# A three-helix minibinder at the surface of an oxidase-like protein

The starting design is a 66-residue minibinder that lays its first helix across a Gammaproteobacteria protein containing a putative pyridoxamine 5'-phosphate oxidase domain.

Target: MINISQELRQRLDSALNDGKTLTAAYVDSRGKPHISFYGSTHVHEPDKLGIWVRNPESDLINTIPDRPNIAFIYGDIGSRFYATFEGTARIETQHEIRQRIYDEMHPVERQFDPEMKGIAVVIDLETLTVQSGRDKQVSTI

Starting design: DYDGLNEEQLETEIYYFINEMMRILKEKPGDPEVQRDFEALMDAISKSKSEADFIRLLRDFVEKHQ

Binder helix 1 runs from target H34, R54 and D59, past F37 and L16, to N17 and D18. Helices 2 and 3 meet the target mainly around Q111, F112 and P114. All structures and binding outcomes here are computed, not measured. Each design is made from, and compared with, the best so far, called the incumbent.

## 1. K26V

Against the incumbent, K26V likely loses heavily on binding. The lysine, on helix 1, forms a salt bridge with target D18 and rests against N17, hydrogen-bonding to its backbone. Valine is short and uncharged, and the design cannot be placed reliably on the target, which suggests that these polar contacts secure this end of the helix.

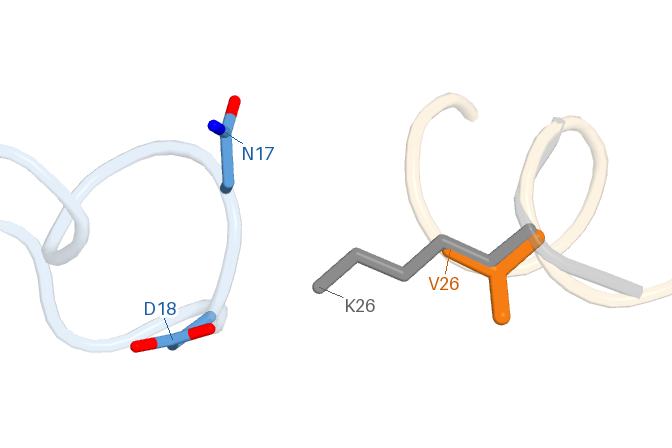
K26V overlaid on the earlier pose, with the old side chain gray, the new one orange and target N17 and D18 blue. In every panel, a dashed line is a polar contact in that particular model; some don't hold up in repeat predictions, and the text doesn't count them.

## 2. M22F

Introducing M22F into the binder greatly raises its predicted affinity. On helix 1, methionine touches target N17 and V108; phenylalanine keeps both and also reaches L16 and H106. A broad, rigid ring probably fills this partly hydrophobic patch better than a flexible chain. Elsewhere, binder Y15 gains a hydrogen bond to target R54, and binder M42 leaves target Q111. M22F is carried forward.

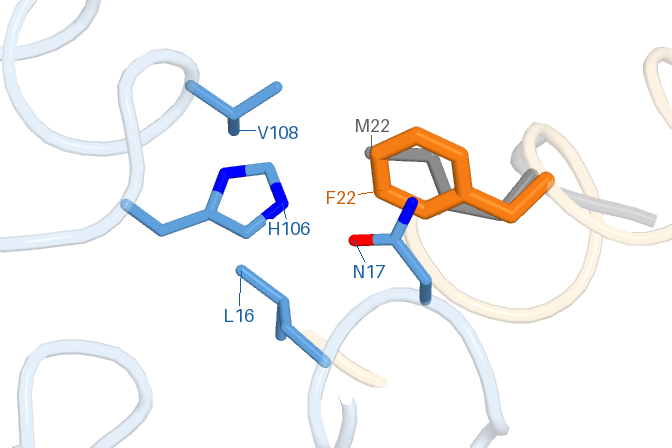
M22F among target L16, N17, H106 and V108.

## 3. E7R

With E7R, expected affinity is severely compromised. The helix 1 glutamate lies near the like charge of target D59, yet it hydrogen-bonds to that residue's backbone and leans on S58. Arginine gives up these contacts and approaches target R54, which probably repels it. Binder Y15 also loses its bond to R54.

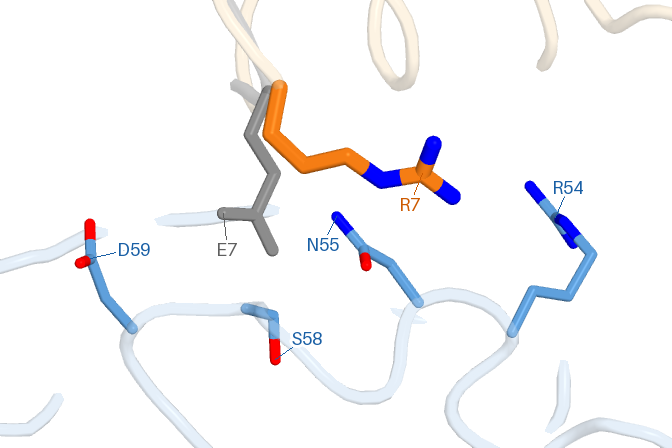
E7R near target R54, S58 and D59.

## 4. F22W

In sum, F22W is a large predicted setback. The phenylalanine fits against target L16, N17, H106 and V108, whereas tryptophan leaves the binder's placement uncertain. Its fused rings are presumably too bulky for this patch.

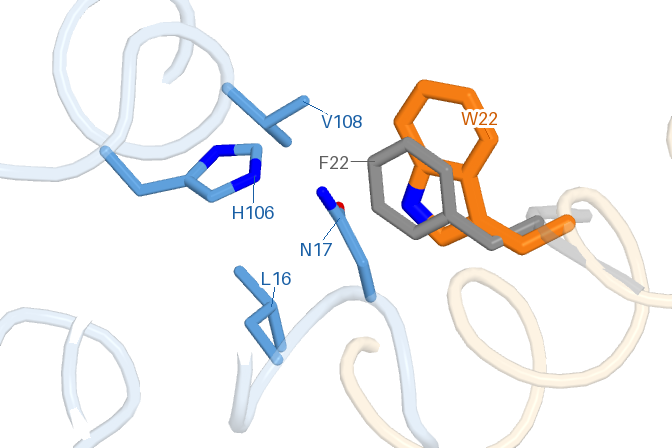
F22W with target L16, N17, H106 and V108.

## 5. K26L and I45F

Together, K26L and I45F are likely very detrimental to binding relative to the incumbent. Leucine cannot supply the lysine's bonds to target N17 and D18, while phenylalanine enlarges a helix 2 residue already lying against target Q111 and F112. No dependable complex emerges. The lost charge is a plausible cause, given K26V, but crowding at position 45 may contribute.

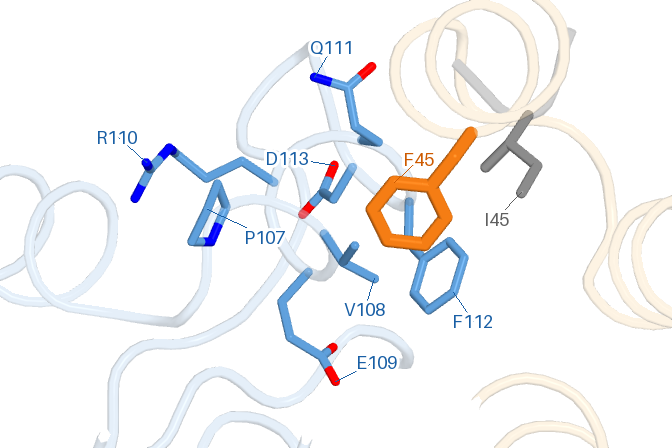
I45F overlaid on the earlier pose, beside target P107 through D113.

## 6. E8Y and Y15T

Against the incumbent, E8Y with Y15T likely loses by a wide margin. On helix 1, E8 hydrogen-bonds to target H34. Y15 nestles among target L16, T21, F37, G39 and E109, bonding to R54, E109 and the G39 backbone. The edited design has no well-defined bound position. Threonine seems too short to fill the tyrosine's pocket, although the pairing prevents assigning blame.

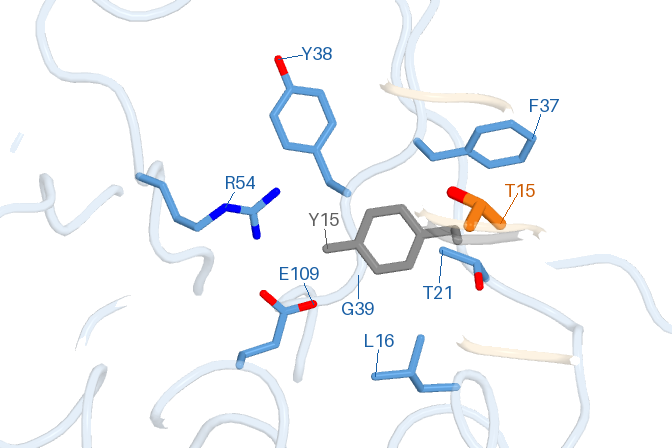
Y15T overlaid on the earlier pose, with target L16, T21, F37, G39, R54 and E109.

## 7. Y15H

Introducing Y15H sharply lowers predicted affinity. Histidine retains an aromatic ring and can form hydrogen bonds, yet the binder finds no convincing seat. The smaller ring probably cannot both cover target L16 and F37 and reach G39 and E109, as tyrosine does.

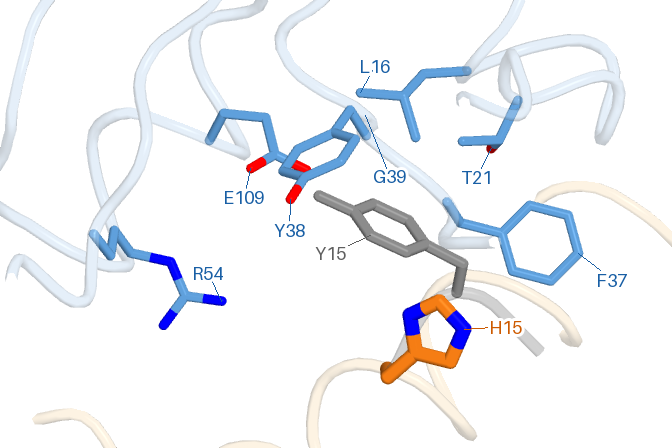
Y15H amid target L16, T21, F37, G39 and E109.

## 8. F22V

Computed affinity for F22V is badly compromised. The incumbent's contacts with target L16, N17, H106 and V108 give way to an uncertain arrangement. Valine is hydrophobic but probably too short to span the patch. Taken with methionine and tryptophan, it suggests a narrow preference in size and shape.

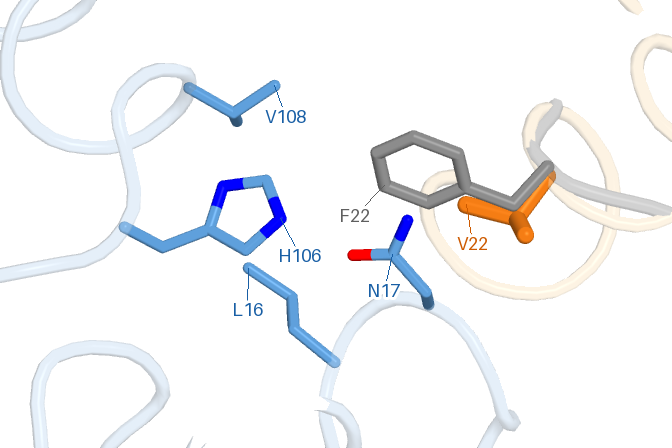
F22V overlaid on the earlier pose, facing target L16, N17, H106 and V108.

## 9. E11N and N19H

The prediction for E11N with N19H is an improvement. On helix 1, N11 trades the glutamate's salt bridge with target R54 for hydrogen bonds to S36 and the F37 backbone. H19 keeps the asparagine's contact with target G19 and adds a hydrogen bond to T21.

Binder M42 and L58 also settle against target Q111 and F112, respectively, while binder Y15 loses its bond to target R54. Well-aligned neutral hydrogen bonds may outweigh a salt bridge here, though neither edit can be credited alone. Both are carried forward.

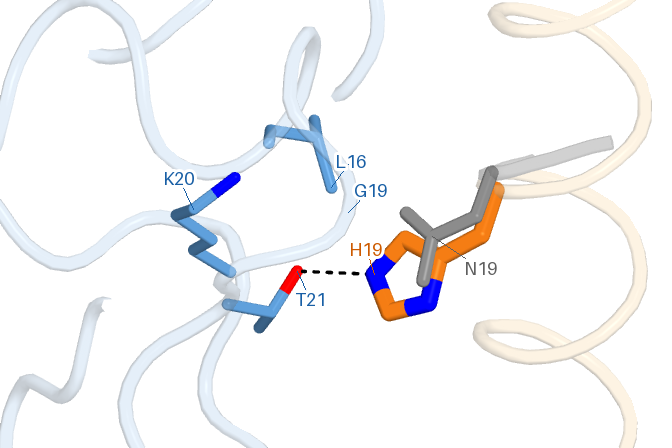
N19H beside target L16, G19, K20 and T21.

## 10. S46N

S46N is likely, relative to the incumbent, highly detrimental to binding. Serine and asparagine both touch target P114 from helix 2, so the local contact explains little. Binder E51 loses its salt bridge to target R54, and binder L58 leaves target F112, while binder E7 and M42 gain packing against target D59 and F112, respectively. The larger side chain may nudge helix 3 out of position.

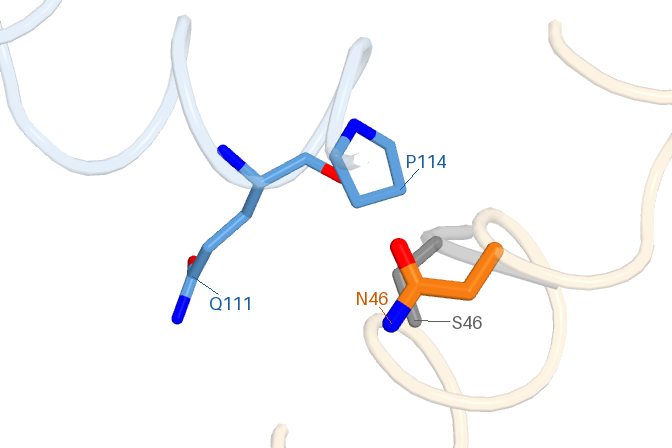
S46N next to target Q111 and P114.

## 11. L58K

Against the incumbent, L58K likely loses substantially on binding. The leucine, on helix 3, lies against target F112; with lysine, the complex is poorly defined. A charge is probably costly beside that nonpolar ring, and it could also disturb packing between the binder's helices.

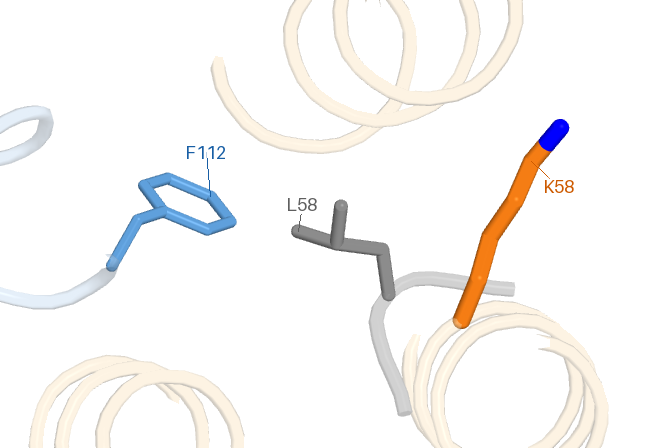
L58K overlaid on the earlier pose, near target F112.

## 12. E8N

Introducing E8N keeps predicted affinity about the same. Glutamate hydrogen-bonds to target H34 but sits near the negative D59, while asparagine only grazes target I35 and S36. Losing the bond and relieving the repulsion may roughly cancel. The incumbent retains E8.

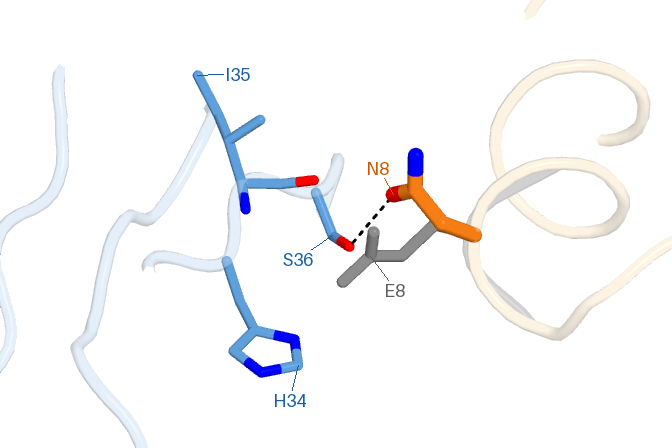
E8N with target H34, I35 and S36.

## 13. K49A

Expected affinity for K49A is essentially unaltered. Neither lysine nor alanine holds a lasting contact with the target from this binder loop, so trimming the side chain apparently removes little of value. K49 stays.

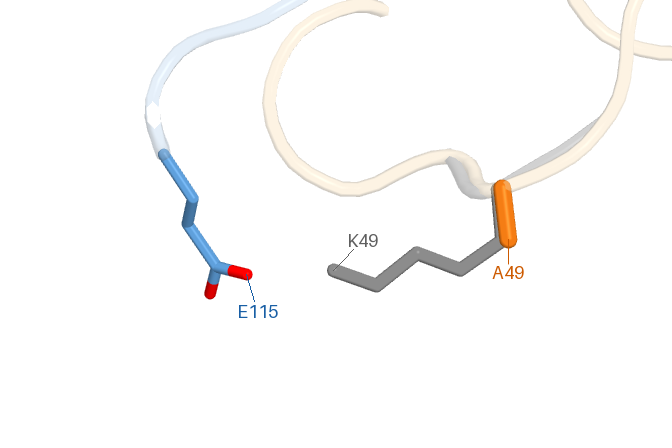
K49A in the vicinity of target E115.

## 14. Y15R

Y15R amounts to a major computed setback. Arginine still touches target T21 and F37 and bonds to the G19 backbone, but it abandons the tyrosine's contacts with L16, G39 and E109. The binder shifts, drawing its F22 off target L16 and its L58 off target F112. The tyrosine appears to hold the wider interface in register.

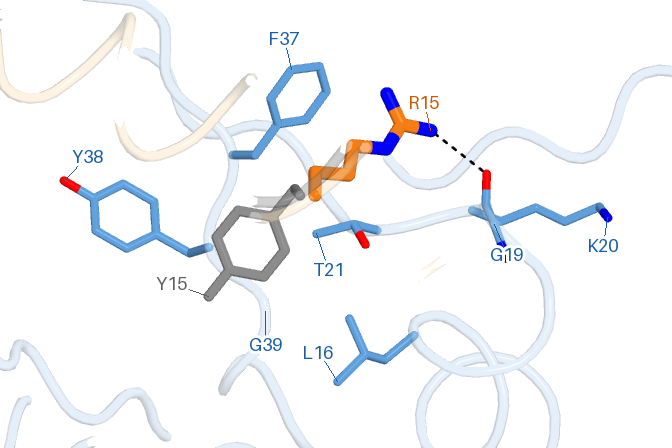
Y15R among target L16, G19, T21, F37 and G39.

## 15. D43A

D43A is likely beneficial for binding relative to the incumbent. Neither residue at this helix 2 position engages the target steadily, so contacts do not explain the gain. Alanine favors helices more than aspartate does and may stabilize the segment bearing binder M42, I45 and S46. D43A is carried forward.

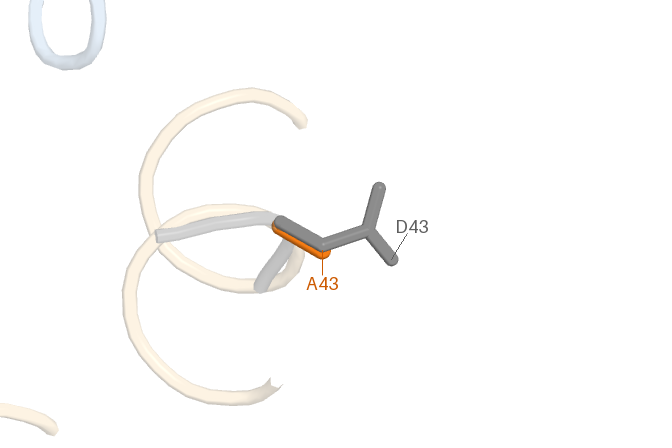
D43A, with no target residue close enough to draw.

## 16. I18G and F54W

Against the incumbent, I18G with F54W likely loses badly. Glycine removes the isoleucine's packing from helix 1 onto target L16 and F112, and may loosen the helix. Tryptophan, on helix 3, keeps the contact with target F112 and adds one with target R54. Binder I14 now meets F112, but binder S46 and L58 lose their partners. A hydrophobic gap is a plausible cause, though the edits are not tested separately.

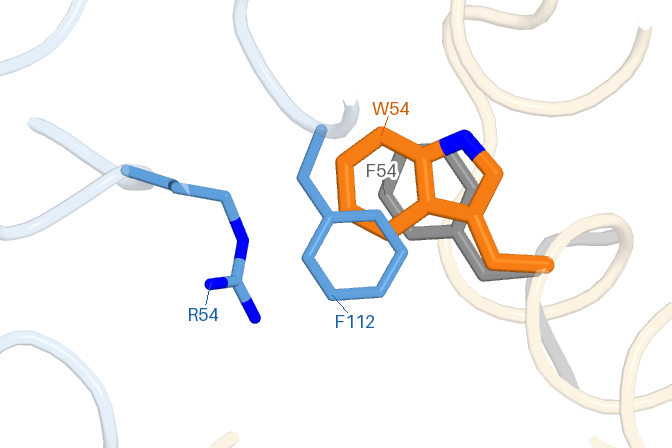
F54W with target R54 and F112.

## 17. M42E

Introducing M42E greatly lowers modelled affinity. From helix 2, methionine covers target V108 and Q111. Glutamate stays against Q111 and hydrogen-bonds to it but leaves V108, while binder Y15 regains its bond to target R54. The added bonds probably cannot repay the lost nonpolar packing and the cost of stripping water from a carboxylate.

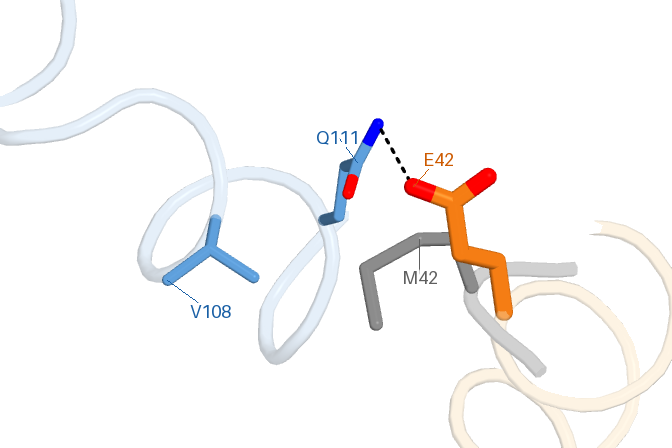
M42E beside target V108 and Q111.

## 18. N11M and F54Y

Predicted affinity for N11M with F54Y is compromised. Methionine forfeits the asparagine's hydrogen bonds to target S36 and F37, merely brushing those residues and R54. Tyrosine preserves the ring contact with target F112 and adds a hydrogen bond to its backbone. The loss at binder position 11 seems the likelier cause, but the pair leaves this unresolved.

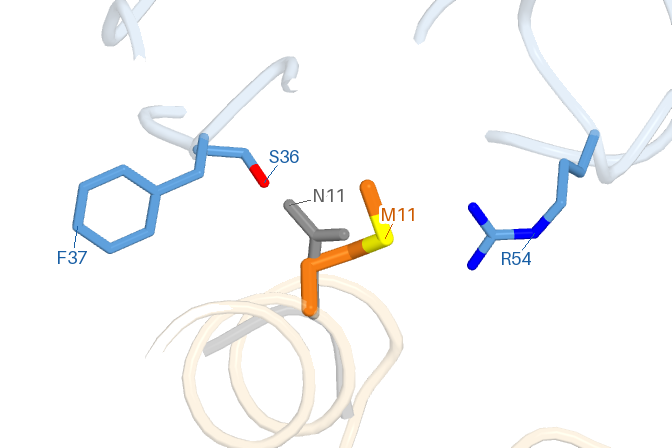
N11M near target S36, F37 and R54.

## The resulting design

The best design overall carries E11N, N19H, M22F and D43A. It is predicted to bind far better than the starting design, and its interface is modelled with confidence.

Final design: DYDGLNEEQLNTEIYYFIHEMFRILKEKPGDPEVQRDFEALMAAISKSKSEADFIRLLRDFVEKHQ

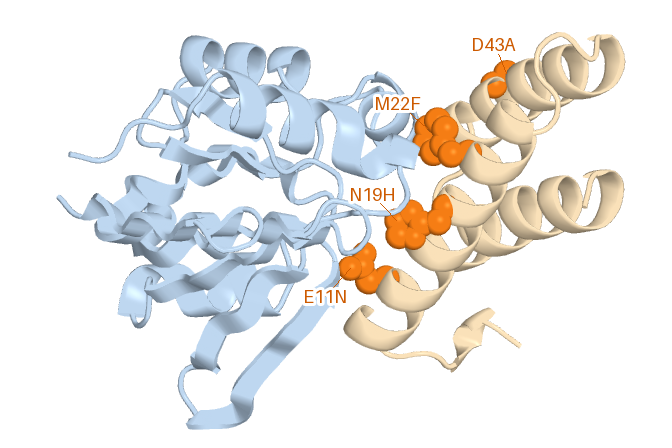
The whole final complex, with the target pale blue, the binder pale orange and side chains that differ from the start as orange spheres.

## What this target wants from a binder

The predictions favor closely fitted aromatic anchors on binder helix 1. Position 15 calls for tyrosine, which combines ring packing with hydrogen bonds to target G39 and E109. Position 22 calls for phenylalanine against target L16, N17, H106 and V108. Beside them, nonpolar binder residues I18, I45, F54 and L58 surround target F112, and binder M42 covers target V108 and Q111.

Around this center, the predictions favor specific polar partners: binder K26 for target D18, binder E7 for the target D59 backbone, and the binder pair N11 and H19 for target S36, F37 and T21. On helix 2, they prefer alanine to aspartate at 43 and the small serine to asparagine at 46. Binder positions 8 and 49 tolerate the single edits tried.

The predictions argue against resizing the aromatic anchors, placing charges at binder positions 42 or 58, removing the charge at 26 or reversing it at 7. An extra hydrogen bond is not expected to rescue a design that sacrifices well-fitted hydrophobic packing.